Client: The target is an FAD-binding FR-type domain-containing protein from Actinomycetes.

Target sequence: MSKRGNLLESTAKSTIRAVYSRSMALPPERDHCPQFSARVTAVTDLTPAFRRVTITASEISDVALMGPDEYVGLFMPPPGQGLQMPDYAGLNPRSTLSRIPEASRPDLRWYTVREHRAALAEIDIDIVSRGHDGPGARWITRVKPGDPVGLRFQTAPYGSAPDVGHHVLIADETGLPGVLEILSAHKSDPELRFSAIVEVPSEDHVLPGTREAGIAVVCRGGDDPGSALAAELGQQQLGRIDYGWVCAEAKTAALGRRFLVKECDVPRRQVMSSGFWKVGRARL

Starting minibinder: MSPALEKAADLAEEALEIIYEDPKESERLHQEAGKILKEYFIEQGLSEFTASDFEDLFLNFFN

Folding the sequences together gives this model.
Amino acid sequence: MSKRGNLLESTAKSTIRAVYSRSMALPPERDHCPQFSARVTAVTDLTPAFRRVTITASEISDVALMGPDEYVGLFMPPPGQGLQMPDYAGLNPRSTLSRIPEASRPDLRWYTVREHRAALAEIDIDIVSRGHDGPGARWITRVKPGDPVGLRFQTAPYGSAPDVGHHVLIADETGLPGVLEILSAHKSDPELRFSAIVEVPSEDHVLPGTREAGIAVVCRGGDDPGSALAAELGQQQLGRIDYGWVCAEAKTAALGRRFLVKECDVPRRQVMSSGFWKVGRARL
Amino acid sequence: MSPALEKAADLAEEALEIIYEDPKESERLHQEAGKILKEYFIEQGLSEFTASDFEDLFLNFFN
Repeated sequence: MSKRGNLLESTAKSTIRAVYSRSMALPPERDHCPQFSARVTAVTDLTPAFRRVTITASEISDVALMGPDEYVGLFMPPPGQGLQMPDYAGLNPRSTLSRIPEASRPDLRWYTVREHRAALAEIDIDIVSRGHDGPGARWITRVKPGDPVGLRFQTAPYGSAPDVGHHVLIADETGLPGVLEILSAHKSDPELRFSAIVEVPSEDHVLPGTREAGIAVVCRGGDDPGSALAAELGQQQLGRIDYGWVCAEAKTAALGRRFLVKECDVPRRQVMSSGFWKVGRARL
Repeated sequence: MSPALEKAADLAEEALEIIYEDPKESERLHQEAGKILKEYFIEQGLSEFTASDFEDLFLNFFN
């Protein structure tokens, strides 16, 4: 990328961050997002509705995660095709992805890193395998060891958190891996206290260790995303809250943010909120 | 921040505040903020970015 292109991109990033920093706690920014080709080495069912995918690439040994809840972009080739990776784009990977002809264009979805074994050049990601639609949901049903994928290491939203106080984590099944990683990384930190509330479709979506970590789990069944969470949040007695972290379906995330900001009086700049998916739509 | 950026920030903040109660108005406000940012980027010589790119960057930034 030319020096002029780098300056324009950096200016755009700063401008966008200035606008949104008034309304939320922002995930930390990478100067460069490591982006490269990789390969699936293992697929393991963790529950009837969650699969673990292990991915290897030599570049993984040199990646330093920004935090426990870091997520990666996963580039998934169309069925029966090899991987065609887009040119690197610092701001929006979809801007160069869209230049690949549709018939060979990989799909792009984001997943939380559960394990990062730098010495083995491996990561694990846990992907919901039942009850979802879209390219990731279709890919997870067909993926096999040996399959090519691409990776882009993006950010760890919990990096927006202060290092003391009461942190409230609100999520659904897509955010549950991030909640588990945050709690695990800070299990013995005396300056932090956590409250975690997670809505899942069913018991099959509860990852191992979830309740043992102290996470309040509610099942929505066939009801709309957010419906069981709304009732559970109304029954929580959280006291003073210093930081909010919300990752779920778009409407569910909005509900969690509103609860923290309007009902719990958490300053909006101390709440990180992200819609990981949207009912009935693939993310662009 | 310039007056344009302040207005875009106010609109984005309001969009987030009402997204649960009034998602149509929230989307309209968010699109208006993006239009202001697009015009700002053009004035700064950053015409490569559009209102759609602004919305995509916001969503991808948090997805």

Consultant: The structures are computed models, so every effect on binding is a prediction rather than a measurement.

Client: The first step is F41Q/D53L. Binder Phe41, in helix 2, packs against target Ala12, Thr15 and Ile16, while Asp53, in helix 3, grazes target Asn92. What happens?

Consultant: Predicted binding is reduced, so the start remains the current lead. The binder shifts, and Leu53 meets target Leu91, but Gln41 only skims the old patch. A polar amide probably suits that largely nonpolar surface poorly, though either substitution could be responsible.

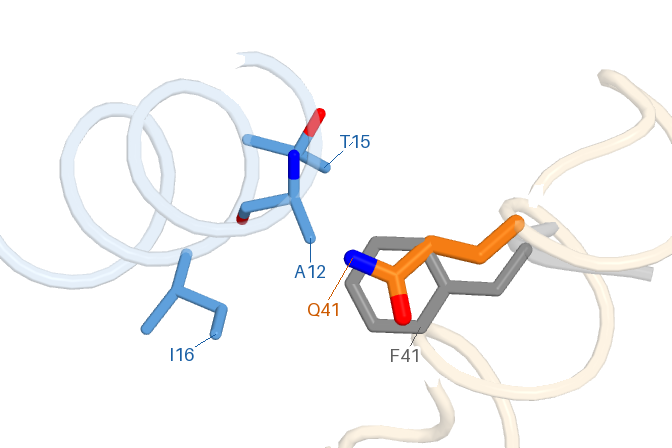
F41Q, with the old side chain gray, the new one orange, and target Ala12, Thr15 and Ile16 blue. Throughout, dashed lines are the polar contacts of just the one model drawn; some don't hold up in repeat predictions, and the text doesn't count them.

Client: What about N60G? Asn60, in the binder's tail, lightly touches several target residues, including Asn92, Arg94 and Trp110.

Consultant: Predicted binding is essentially unchanged, and the substitution is not kept. Gly60 brushes target Ser274 and Gly275. The asparagine side chain apparently contributes little here.

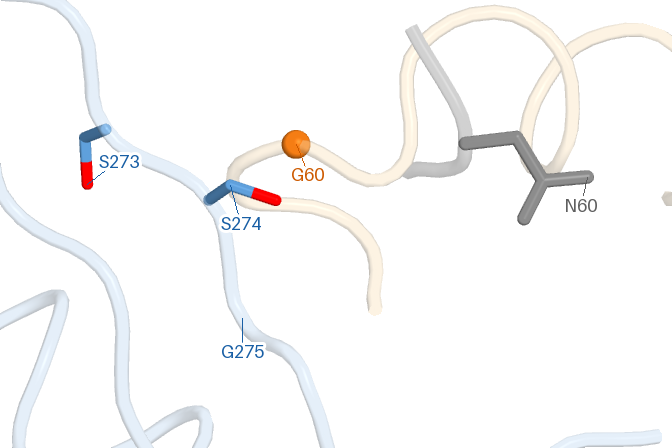
N60G near target Ser273, Ser274 and Gly275, with the old binder overlaid on the new pose.

Client: And N60H/F61M? This also replaces binder Phe61, which rests on target Leu26.

Consultant: The pair is predicted to be tolerated, without displacing the current lead. His60 lies against target Trp110 and makes a backbone hydrogen bond with Ser274, while binder Met61 makes only glancing contacts. A gain may offset a loss, or neither may matter much.

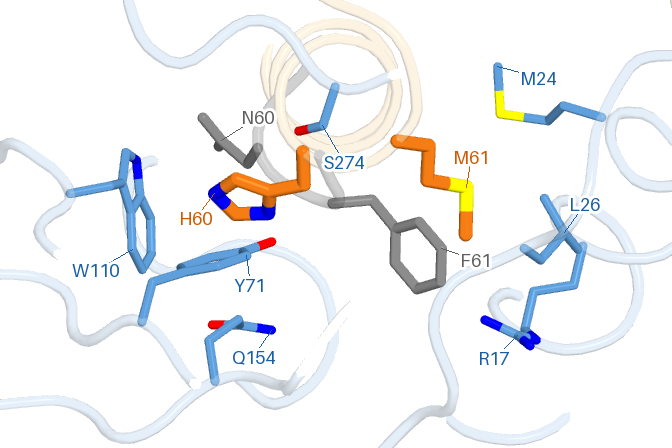
N60H/F61M with target Met24, Leu26, Trp110 and Ser274.

Client: How does L16W fare? Leu16, in binder helix 1, sits against target Met24 and Arg257.

Consultant: Predicted binding stays about level, so leucine remains. Trp16 contacts target Arg257 and Arg258. Aromatic rings can pack well against arginine, but neighboring contacts are both gained and lost, perhaps canceling out.

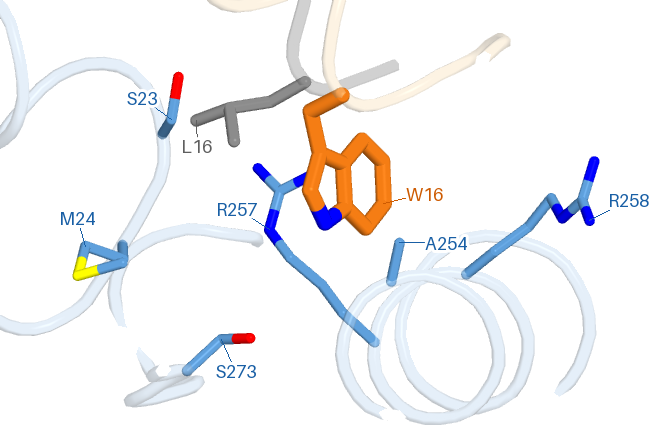
L16W among target Met24, Ala254, Arg257 and Arg258.

Client: Next is N60H/N63Q. Both binder asparagines touch the target loosely, Asn63 at Ser274, Gly275 and Arg283.

Consultant: This step is computed to be neutral and is set aside. His60 packs against and hydrogen-bonds to target Tyr71, with a backbone hydrogen bond to Ser274, while binder Gln63 stays loosely engaged. The new bonds may merely replace bonds to water.

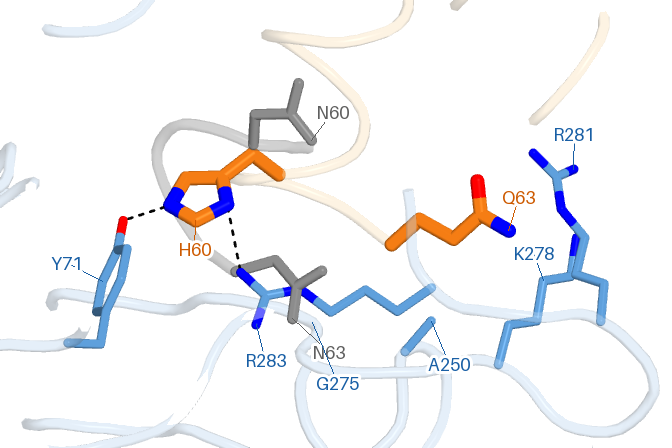
N60H/N63Q near target Tyr71, Gly275 and Lys278, with the old binder overlaid on the new pose.

Client: What of A8W/E17Q? Binder Ala8 just reaches target Val19, and binder Glu17 packs against target Lys262, forming a salt bridge.

Consultant: The combination is predicted to impair binding and is dropped. No reliable pose emerges, so the new contacts are unknown. Crowding by tryptophan and loss of the negative charge are both plausible causes.

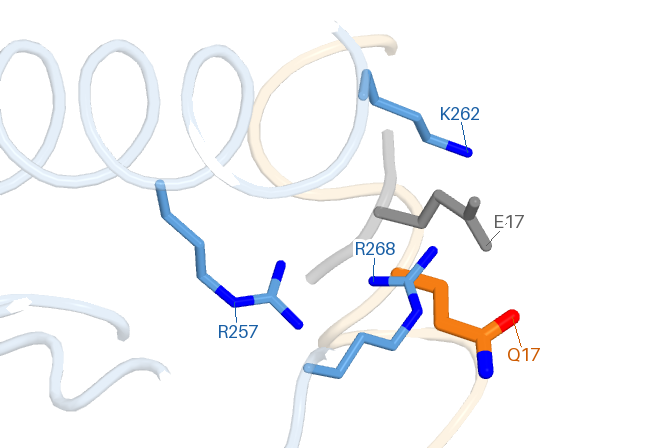
E17Q with target Arg257, Lys262 and Arg268.

Client: And E13W/F41L? Binder Glu13 forms salt bridges with target Arg22 and Arg268, while Phe41 covers target Ala12, Thr15 and Ile16.

Consultant: That is computed to be unfavorable, so the current lead stands. Trp13 lies against target Ser23, Val261 and Arg268 but cannot form salt bridges, and Leu41 no longer packs against target Ile16. Either loss could matter.

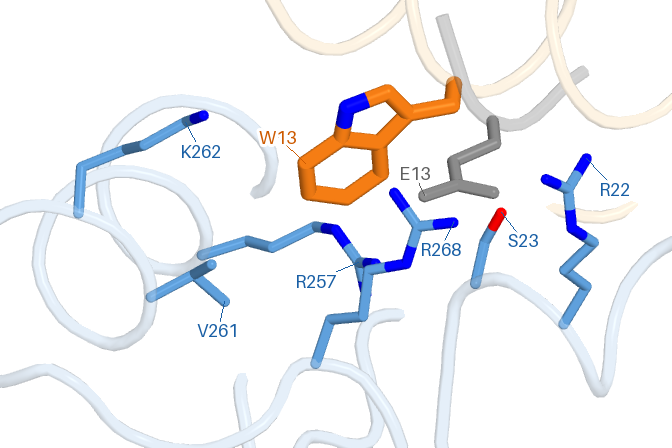
E13W with target Arg22, Ser23, Val261 and Arg268.

Client: E6W/F41R replaces the same phenylalanine along with binder Glu6, which pairs with target Arg22. What follows?

Consultant: Predicted binding is sharply reduced, and neither substitution is kept. There is no dependable pose to inspect, but removing a salt bridge while placing a charge by a nonpolar patch could be doubly costly.

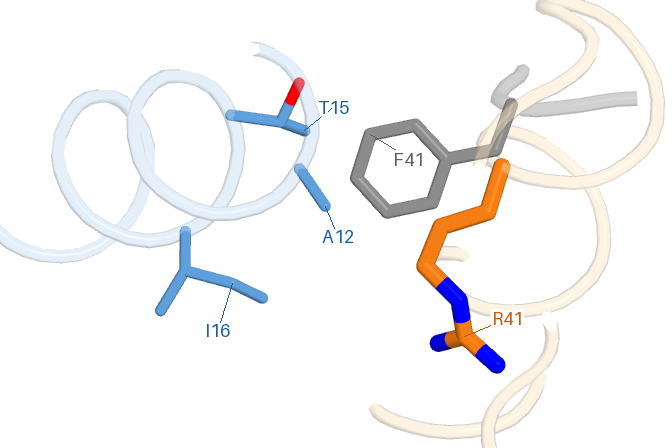
F41R with target Ala12, Thr15 and Ile16.

Client: What does A9W do alone? Binder Ala9 nestles against target Val19 and Arg22.

Consultant: It is predicted to be damaging, so alanine stays. The pose is uncertain, but tryptophan probably cannot fit where the binder and target helices approach so closely.

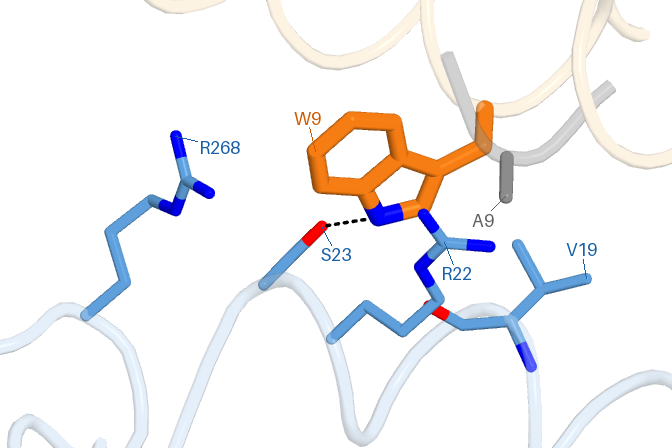
A9W with target Val19, Arg22, Ser23 and Arg268.

Client: How about N63R, replacing the binder's terminal asparagine and its faint contacts with target Ser274, Gly275 and Arg283?

Consultant: Predicted binding hardly moves, and the current lead holds. Arg63 only grazes target Gly275 and Trp277, apparently finding no partner for its charge.

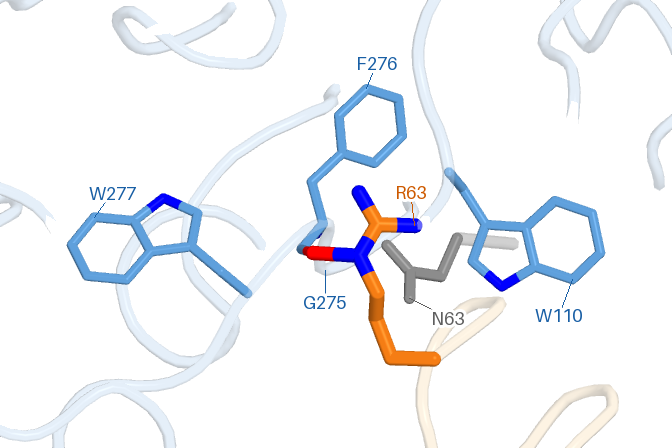
N63R near target Gly275, Phe276 and Trp277, with the old binder overlaid on the new pose.

Client: And F61E, where the binder's ring meets target Leu26?

Consultant: It is predicted to be tolerated, though it is not adopted. Glu61 has no lasting target contact, suggesting that the ring is dispensable in this design or that new contacts elsewhere compensate.

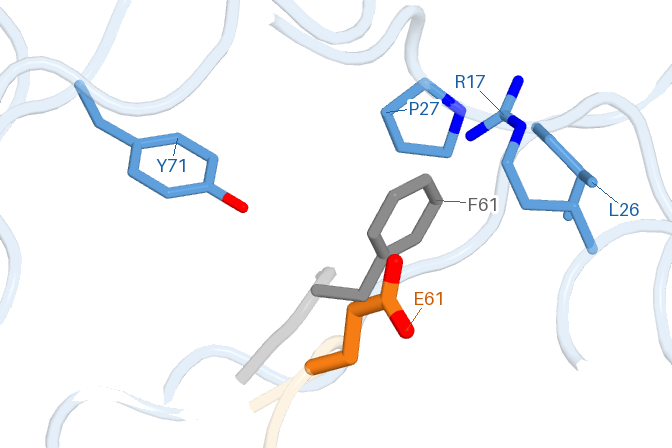
F61E with target Arg17, Leu26, Pro27 and Tyr71.

Client: Next comes E17D/F41M. Binder Glu17 pairs with target Lys262, and Phe41 lies on target Ala12, Thr15 and Ile16.

Consultant: Predicted binding is improved, making this the current lead. The shorter Asp17 forms salt bridges with target Arg257 and Arg268, while Met41 preserves the phenylalanine's contacts. The acid may be better placed, and flexible methionine may fit the patch well, but their contributions cannot be separated.

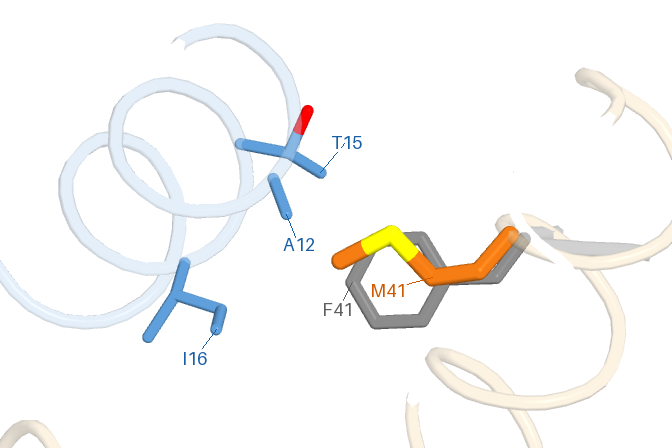
F41M with target Ala12, Thr15 and Ile16.

Client: On that design, what does I19A do? Binder Ile19 leans on target Ala254.

Consultant: The substitution is computed to be favorable and joins the current lead. Ala19 scarcely reaches Ala254, but the binder's neighboring Tyr20 now packs against target Lys251. Trimming the side chain may let this end of helix 1 settle better.

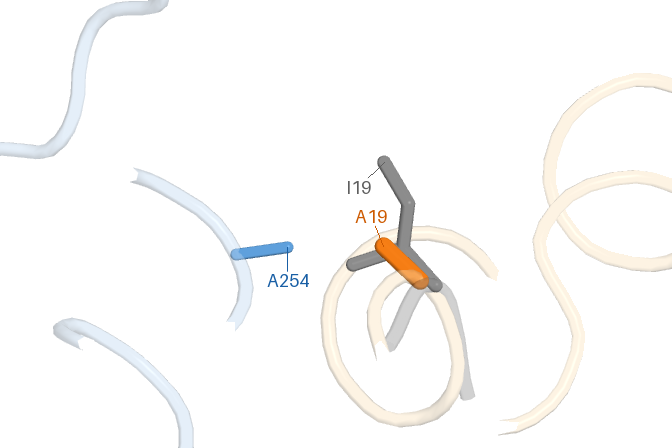
I19A beside target Ala254.

Client: What about E13Q? Binder Glu13 now has a backbone hydrogen bond to target Ser23, plus packing and a salt bridge with Arg268.

Consultant: Predicted binding is about unchanged, and glutamate stays. Gln13 loses the salt bridge but keeps the hydrogen bond and packs against both target residues, which may compensate in this setting.

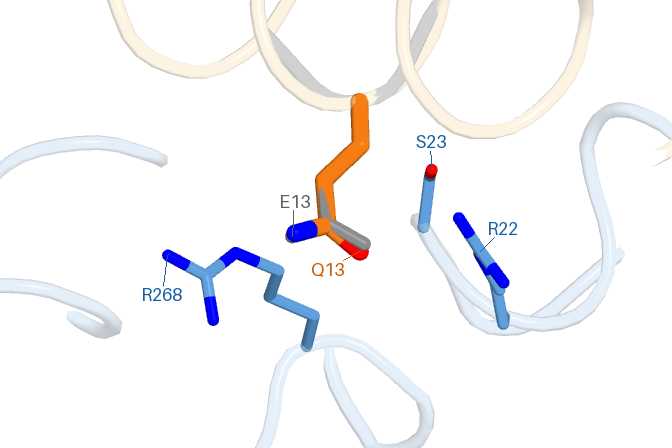
E13Q with target Arg22, Ser23 and Arg268.

Client: And E13Y/E48I? Besides that glutamate, it replaces binder Glu48, which rests against target Leu8.

Consultant: This step is predicted to impair binding and is not carried forward. Ile48 still meets Leu8, while Tyr13 packs against target Arg268 with a hydrogen bond replacing the salt bridge. Since glutamine is tolerated in this design, charge loss alone seems insufficient; tyrosine's bulk or the substitution at 48 may contribute.

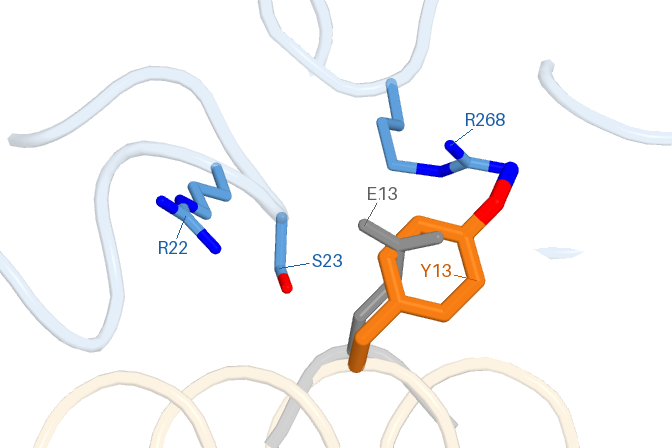
E13Y with target Arg22, Ser23 and Arg268.

Client: How does L5A/A12L fare? Binder Leu5 contacts target Thr15 and Val19, and binder Ala12 contacts target Tyr20.

Consultant: It is predicted to be strongly advantageous and becomes the current lead. Ala5 largely withdraws, while Leu12 spans target Val19 and Tyr20. Binder Ala9 regains packing against target Arg22, and Met41 loses target Thr15. Moving nonpolar bulk along the helix probably improves the fit, though neither substitution is tested alone.

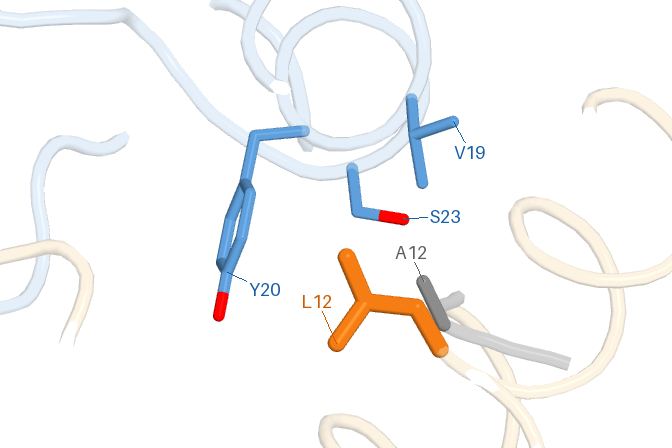
A12L with target Val19, Tyr20 and Ser23.

Client: What does E13Q do in this background? Binder Glu13 now forms a salt bridge with target Arg22 and packs against Arg268.

Consultant: Here predicted binding is greatly reduced, so glutamate is retained. Gln13 still meets target Arg268 and makes a backbone hydrogen bond to Ser23, but the binder shifts, and its Asp56 loses a salt bridge with target Arg94. The charge at 13 may anchor this particular pose: a substitution tolerated in one background can be costly in another.

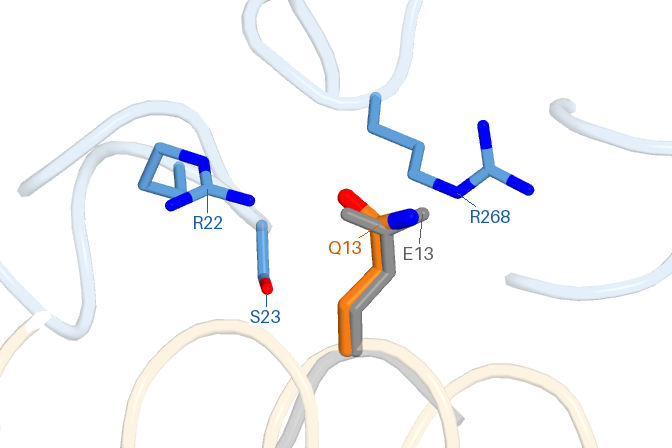
E13Q beside target Arg22, Ser23 and Arg268.

Client: Which design is best overall?

Consultant: The one carrying L5A/A12L/E17D/I19A/F41M. Its predicted binding is greatly improved over the start, and its interface is modeled with confidence.

Final sequence: MSPAAEKAADLLEEALDIAYEDPKESERLHQEAGKILKEYMIEQGLSEFTASDFEDLFLNFFN

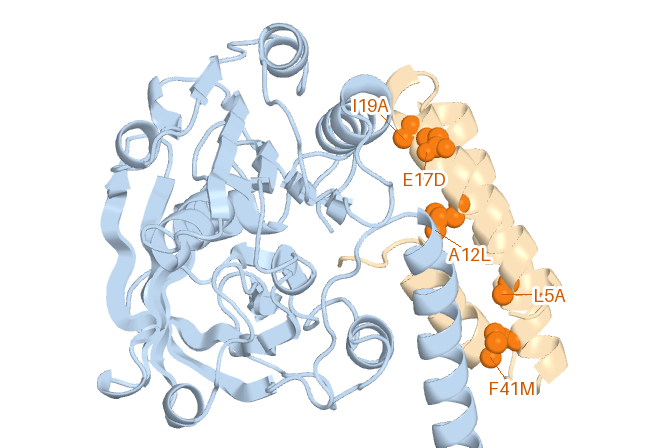
The whole final complex, with the target pale blue, the binder pale orange and side chains that differ from the start as orange spheres.

Client: What does this target want from a binder?

Consultant: The predictions favor a nonpolar face against the target helix bearing Ala12, Ile16, Val19 and Tyr20. On the binder, that means a small Ala9, Leu12 paired with Ala5, and methionine at 41, supported by Phe54 and Phe58, which are never varied.

They also favor acids facing the target's arginines: binder Glu13 toward Arg22, and Asp17 toward Arg257 and Arg268. A small residue at binder position 19 is preferred, beside the binder's Tyr20, which packs against target Lys251, Ala254, Leu255 and Arg258. Binder tail positions 60, 61 and 63 look permissive, at least in the starting design.

The predictions argue against bulk at binder position 9 and against neutralizing Glu13 in the final design. More tentatively, because the evidence comes from paired substitutions, they disfavor aromatics at 13 and polar or charged residues at 41.